# Antibody side chains at an arginine-centred site on a UPF0235 protein

An arginine on a helix of the target, UPF0235 protein ENJ57_07570 from Alphaproteobacteria, meets both chains of an antibody Fv. Its long stem offers a surface for packing, and its charged tip can donate hydrogen bonds. All structures here, and every rise or fall in binding, are computed predictions that no measurement has checked.

Target sequence: MPAPAPVFSVLSDGLRLSIRLTPKSSRDAIDGVVALADGQKVLRARVRAVPEKGKANTALIRLLAKTLKLPRSQVTLASGATSRIKTVKLEGDPARLRPGVETMLSRLAQETGS

Starting Fv: VH: EVQLVQSGPELKKPGASVKVSCKASGYNFKDYYMNWVRQAPGQGLEWMGWINTKTGKPTYADDFKGRFVFSLDTSVSTAYLQISSLKAEDTAVYYCERSSTGYNWGQGTLVTVSS VL: DIQVTQSPSSLSASVGDRVTITCITSTDIGFGLNWYQQKPGKVPKLLISGASELQPGVPSRFSGSGSGTDFTLTISSLQPEDVATYYCLQLTFLSSTFGQGTKVEIK

Binder residues are labelled HC (heavy chain) or LC (light chain), and unlabelled residues belong to the target. Numbering runs sequentially along each chain and follows no antibody scheme.

The arginine is R96. In the starting design it lies against HC W50 and hydrogen-bonds with HC N35 and LC S96, and through backbone with LC T92 and LC S95. The heavy chain also reaches loops around S12 and D93, while the light chain covers L70, L97 and the helical stretch from E102 to R107. Each candidate is built on the running best and compared with it.

## HC D31N and LC F31W

With HC D31N and LC F31W, the candidate ranks far lower than the start and has no reliable pose. In CDR-H1, the aspartate rests against S12. In CDR-L1, the phenylalanine covers E102, T103 and S106, with a backbone hydrogen bond to T103. Tryptophan may be too large for that helical face, but the lost negative charge could also matter.

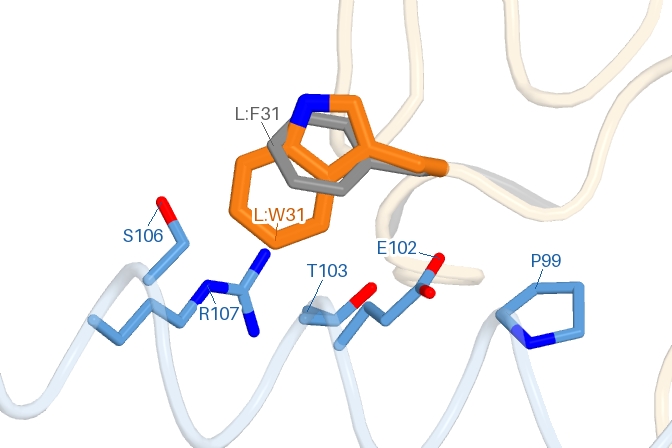
LC F31W near E102, T103 and S106, laid onto the earlier pose, with the old side chain gray, the new one orange and target residues blue. Each close-up shows one of several predicted models, with close polar atoms joined by dashes; the text follows the consensus of the predictions, so the two can differ.

## LC D28Q and LC S95W

Pairing LC D28Q with LC S95W is expected to give a much weaker binder, with no dependable placement. Neutral glutamine cannot preserve the CDR-L1 salt bridge to R107. Tryptophan brings a bulky ring into CDR-L3, where serine makes a backbone hydrogen bond with R96. Either could be responsible.

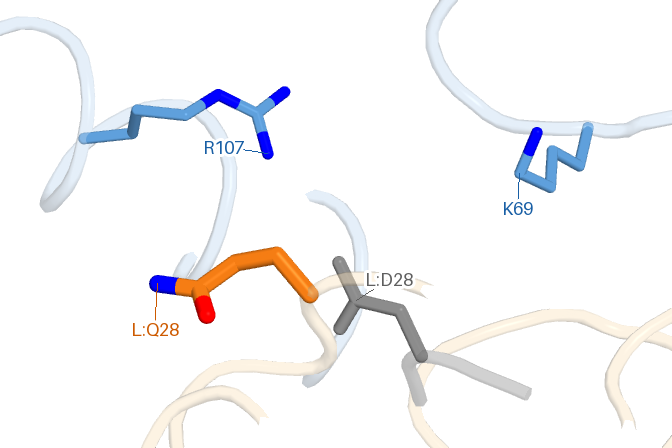
LC D28Q beside K69 and R107.

## LC S95D

LC S95D alone ranks lower. The backbone hydrogen bond to R96 survives, so the contacts do not explain the decline. Aspartate might seem a natural partner for arginine, but no salt bridge appears, and its charge may be costly to shield from water.

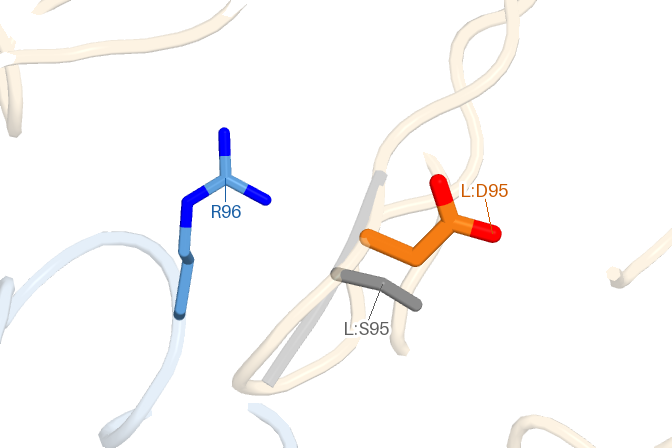
LC S95D next to R96.

## HC N35D and HC K54Q

The candidate carrying HC N35D and HC K54Q ranks far lower, and its pose is uncertain. The asparagine hydrogen-bonds to R96, while the CDR-H2 lysine hydrogen-bonds to S12 and lies against D13. Both swaps make the binder more negative, which may suit the acidic D13 and D93 poorly.

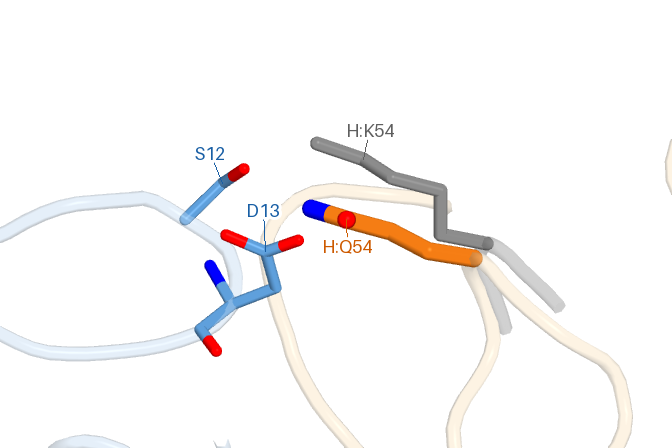
HC K54Q near S12 and D13, laid onto the earlier pose.

## LC L91I

LC L91I is expected to make a stronger binder and becomes the running best. This CDR-L3 leucine only grazes A95 and R96, whereas isoleucine packs against R96. The two side chains are the same size, so the gain probably comes from shape: branching nearer the backbone may put nonpolar surface where the arginine can use it.

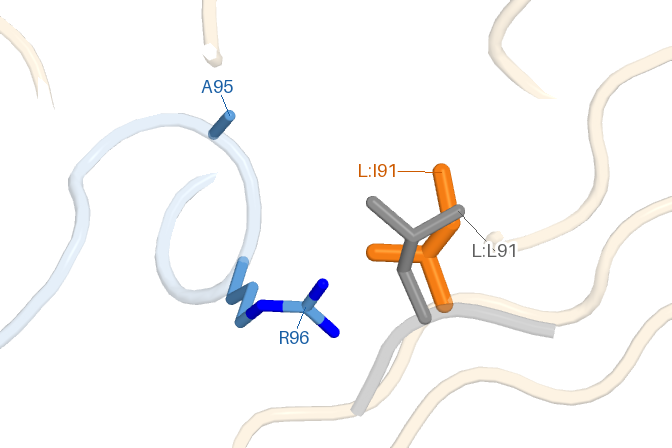
LC L91I beside A95 and R96.

## HC Y33S

Shrinking a CDR-H1 side chain with HC Y33S ranks far lower. Tyrosine lies across G92 and D93, but serine reaches only D93. HC K54 also loses its hydrogen bond to S12, and the return of the HC N35 bond to R96, absent in the running best, does not compensate. Glycine leaves its backbone exposed, and a flat ring is probably a good cover for it.

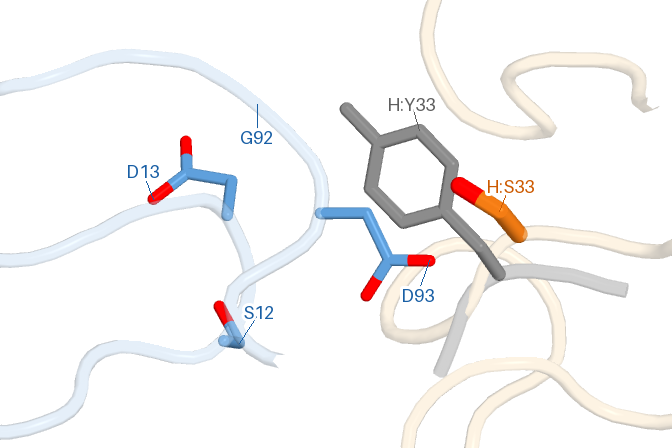
HC Y33S with S12, D13, G92 and D93.

## HC K54R, LC F31N and LC F93H

Together, HC K54R, LC F31N and LC F93H are expected to give a far weaker binder, and no convincing pose emerges. Arginine keeps the charge near S12 but changes the geometry. The light-chain swaps put polar groups where phenylalanines cover T103 and S106 and, from CDR-L3, the largely nonpolar patch of L70, P71, Q74 and L97. Lost hydrophobic packing is one plausible cause.

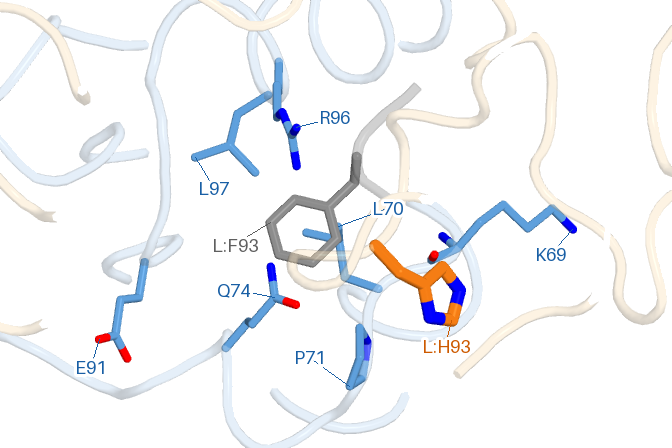
LC F93H among L70, P71, Q74 and L97.

## HC Y33F and HC Y103G

HC Y33F with HC Y103G ranks higher, and both swaps are carried forward. Phenylalanine covers G92 and D93 as tyrosine does, suggesting that the hydroxyl is dispensable. HC position 103, in CDR-H3, has no persistent target contact before or after. The contacts leave the gain unexplained, and neither swap can take sole credit.

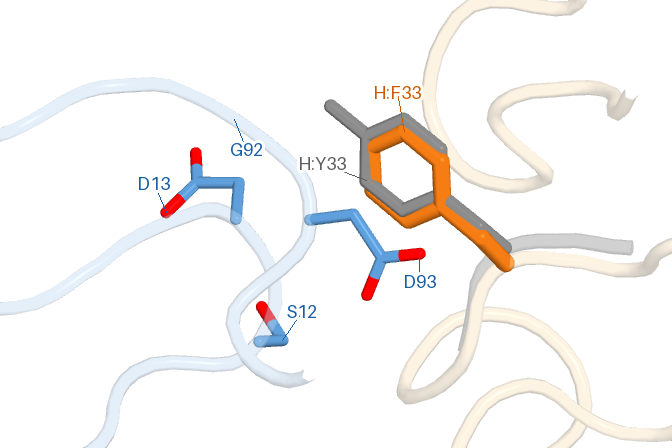
HC Y33F with S12, D13, G92 and D93.

## HC D31E, HC S99V and LC S96A

Combining HC D31E, HC S99V and LC S96A ranks far lower and leaves the binding mode unresolved. Glutamate lengthens the side chain against S12. The other swaps remove hydroxyls from serines that hydrogen-bond to D93 (from CDR-H3) and R96 (from CDR-L3). Depriving charged residues of polar partners could be costly, though the effects cannot be separated.

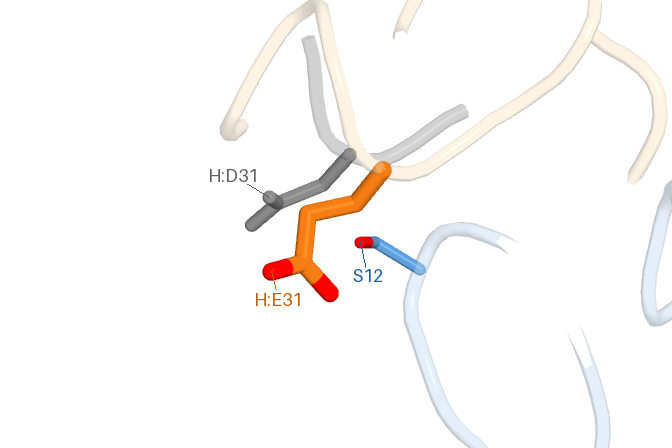
HC D31E near S12, laid onto the earlier pose.

## HC D31I and LC G30P

A much weaker binder is expected from HC D31I with LC G30P, which yields no trustworthy pose. Isoleucine sets a nonpolar group against the polar S12. Proline replaces a glycine that only brushes T103 and R107, and its rigid backbone may distort CDR-L1.

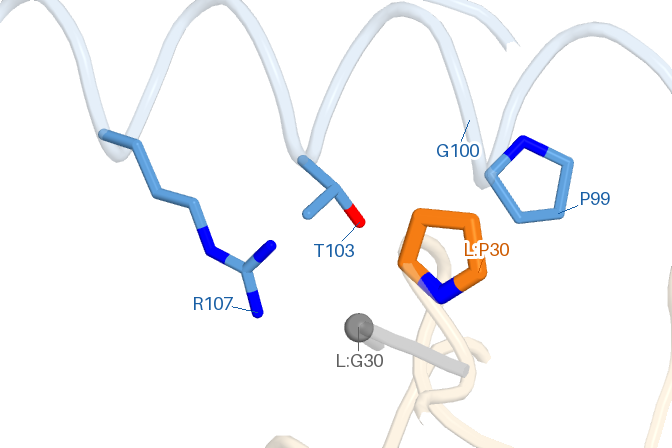
LC G30P near T103 and R107, laid onto the earlier pose.

## LC D28Q and LC F93M

LC D28Q, this time with LC F93M, ranks far lower. Glutamine loses the R107 salt bridge and finds no lasting partner. Methionine keeps L70 and L97 but trades P71 and Q74 for L68 and G100. Elsewhere, LC L94 meets P71 and HC K54 meets D13, while HC D31 leaves S12 and LC F31 loses both its packing and its hydrogen bond with T103. The binder appears to shift into a poorer fit.

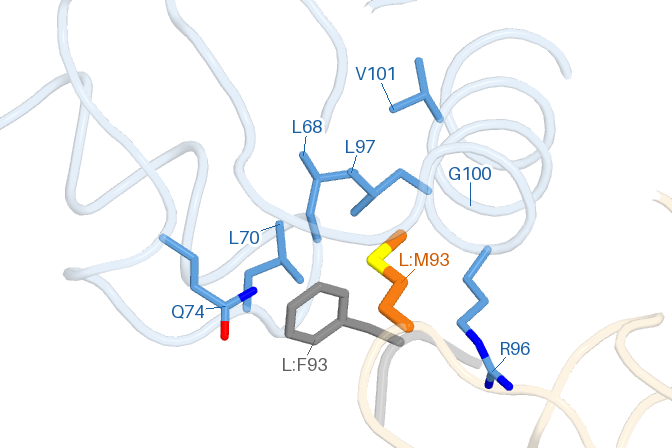
LC F93M among L68, L70, L97 and G100.

## HC F33I

On its own, HC F33I ranks far lower, with no credible pose. Isoleucine is hydrophobic but lacks the flat face that covers G92 and D93. Taken with the serine result, this suggests that the position needs an aromatic ring.

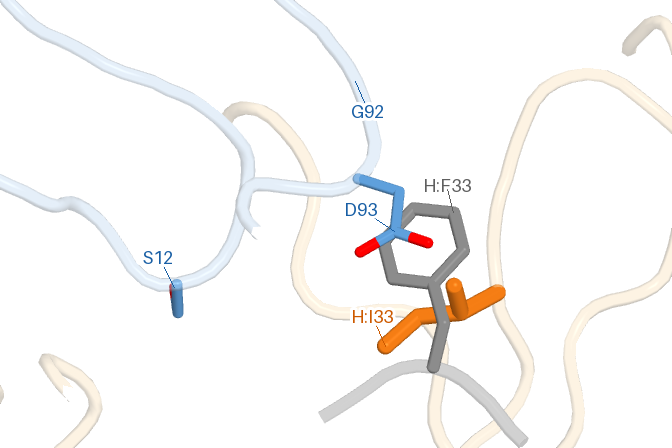
HC F33I beside G92 and D93.

## HC D31F and LC F93T

HC D31F and LC F93T together are expected to produce a far weaker binder, whose position cannot be established. A large ring replaces the acid at S12, and threonine is probably too short to span L70, P71, Q74 and L97. Either change could account for the result.

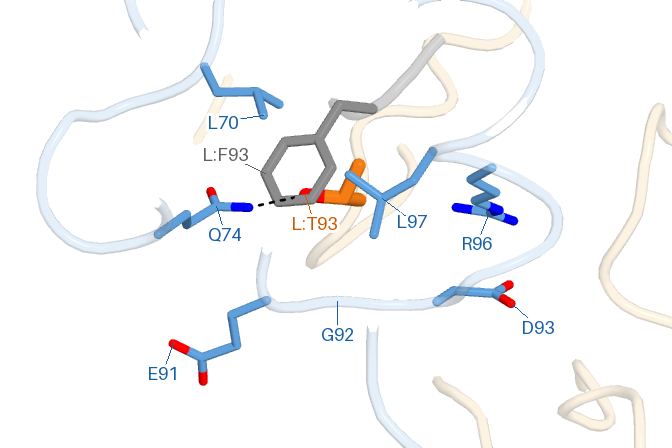
LC F93T with L70, Q74, R96 and L97.

## LC T92L and LC S95H

The pair LC T92L and LC S95H ranks far lower and gives no reliable complex. Both original residues hold R96 through backbone hydrogen bonds. Such bonds can survive a swap in principle, but larger side chains may bend CDR-L3 or crowd the arginine.

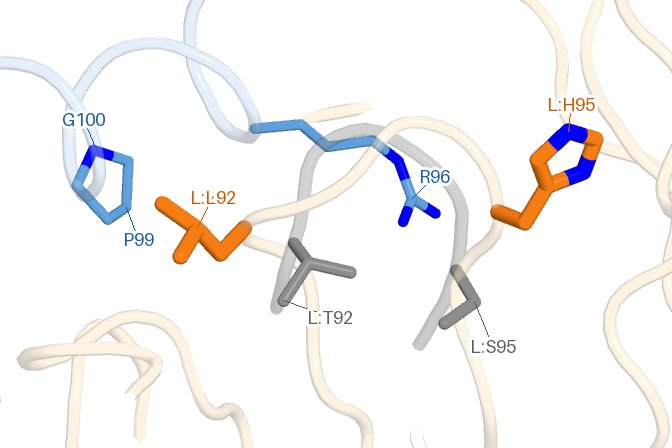
LC T92L and LC S95H near R96, P99 and G100.

## LC G32V

LC G32V is expected to be a much weaker binder. This CDR-L1 glycine skims P99, and valine merely skims G100 instead. Its neighbour LC F31 loses the T103 hydrogen bond and the S106 packing, and HC D31 parts from S12. The added bulk seems to displace the binder, so a light contact need not mean spare room.

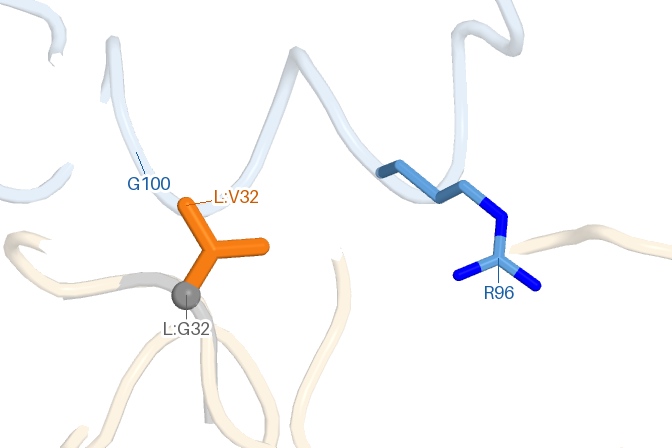
LC G32V near R96 and G100, with the old binder laid onto the new pose.

## HC K54H

With HC K54H, the candidate ranks lower. Lysine hydrogen-bonds to S12, whereas histidine makes only glancing contact. The shorter, mostly neutral ring probably cannot match the reach of the flexible amine.

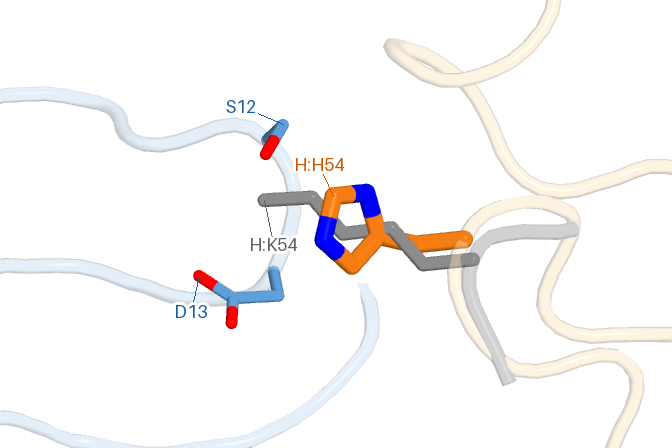
HC K54H beside S12 and D13.

## HC F33I and LC F31N

Joining HC F33I to LC F31N ranks far lower, again without a settled pose. One ring is removed from G92 and D93, and another from T103 and S106. Because HC F33I alone already ranks far lower, this says little about the asparagine.

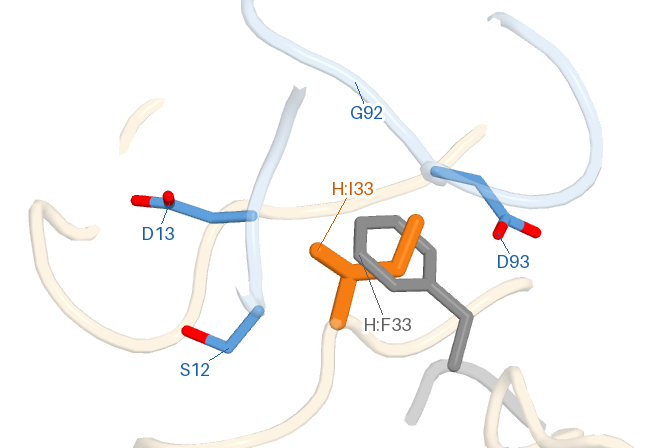
HC F33I with S12, D13, G92 and D93.

## HC T101E, LC F31L and LC E53K

The combination of HC T101E, LC F31L and LC E53K is expected to be a stronger binder and becomes the running best. HC T101 in CDR-H3 and LC E53 in CDR-L2 have no steady target contacts beforehand. The new glutamate packs against R98, a complementary charge, though no salt bridge is seen. The new lysine forms a salt bridge with E102 but also sits near the like charge of R98. Leucine keeps the packing and backbone hydrogen bond at T103 and exchanges S106 for E102. Wider coverage of the charged helix may explain the gain, but no swap is isolated.

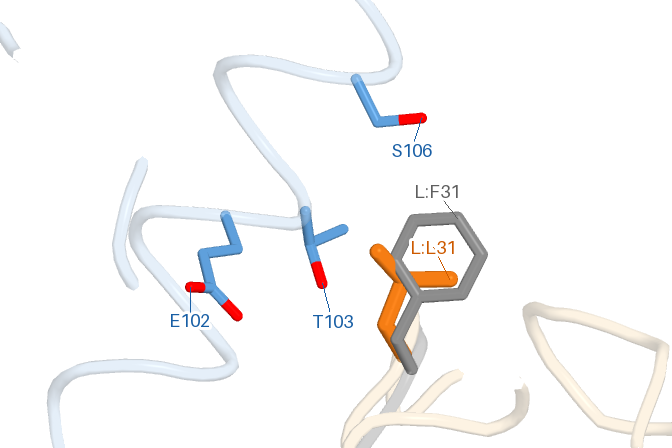
LC F31L against E102, T103 and S106.

## The resulting design

This last candidate is the best overall. It carries HC Y33F, HC T101E, HC Y103G, LC F31L, LC E53K and LC L91I, ranks far higher than the start, and has a confidently predicted interface.

Final Fv: VH: EVQLVQSGPELKKPGASVKVSCKASGYNFKDYFMNWVRQAPGQGLEWMGWINTKTGKPTYADDFKGRFVFSLDTSVSTAYLQISSLKAEDTAVYYCERSSEGGNWGQGTLVTVSS VL: DIQVTQSPSSLSASVGDRVTITCITSTDIGLGLNWYQQKPGKVPKLLISGASKLQPGVPSRFSGSGSGTDFTLTISSLQPEDVATYYCLQITFLSSTFGQGTKVEIK

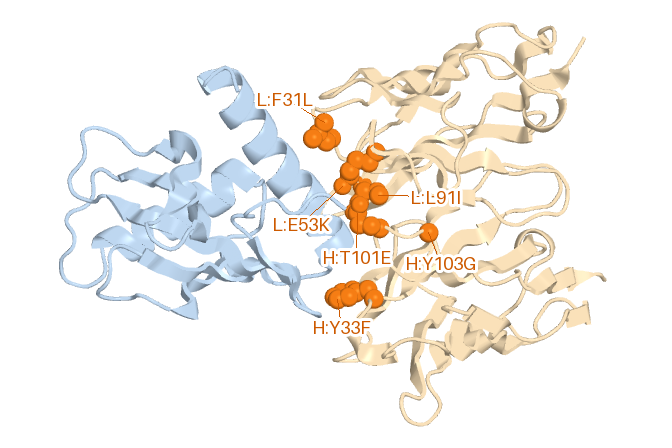
The whole final complex, with the target pale blue, the binder pale orange and side chains that differ from the start shown as orange spheres.

## What the target wants from a binder

The predictions favor a close fit around R96, with packing from HC W50 and LC I91 and hydrogen bonds from the small polar LC T92, LC S95 and LC S96. They favor an aromatic ring at HC 33 over G92 and D93, a lysine at HC 54 reaching S12, and glycine at LC 32.

Other preferences rest on combined swaps and are less certain. These include LC F93 on the L70 and L97 patch, LC D28 opposite R107, HC D31 at S12, HC S99 at D93, and a moderately sized hydrophobic residue at LC 31 against T103. The predictions also favor the design that sets HC E101 by R98 and LC K53 by E102.

Single swaps argue against serine or isoleucine at HC 33, valine at LC 32, histidine at HC 54 and aspartate at LC 95. More tentatively, the predictions discourage bulky additions around R96, polar replacements at the light chain's packing positions, and removal of the acid facing R107.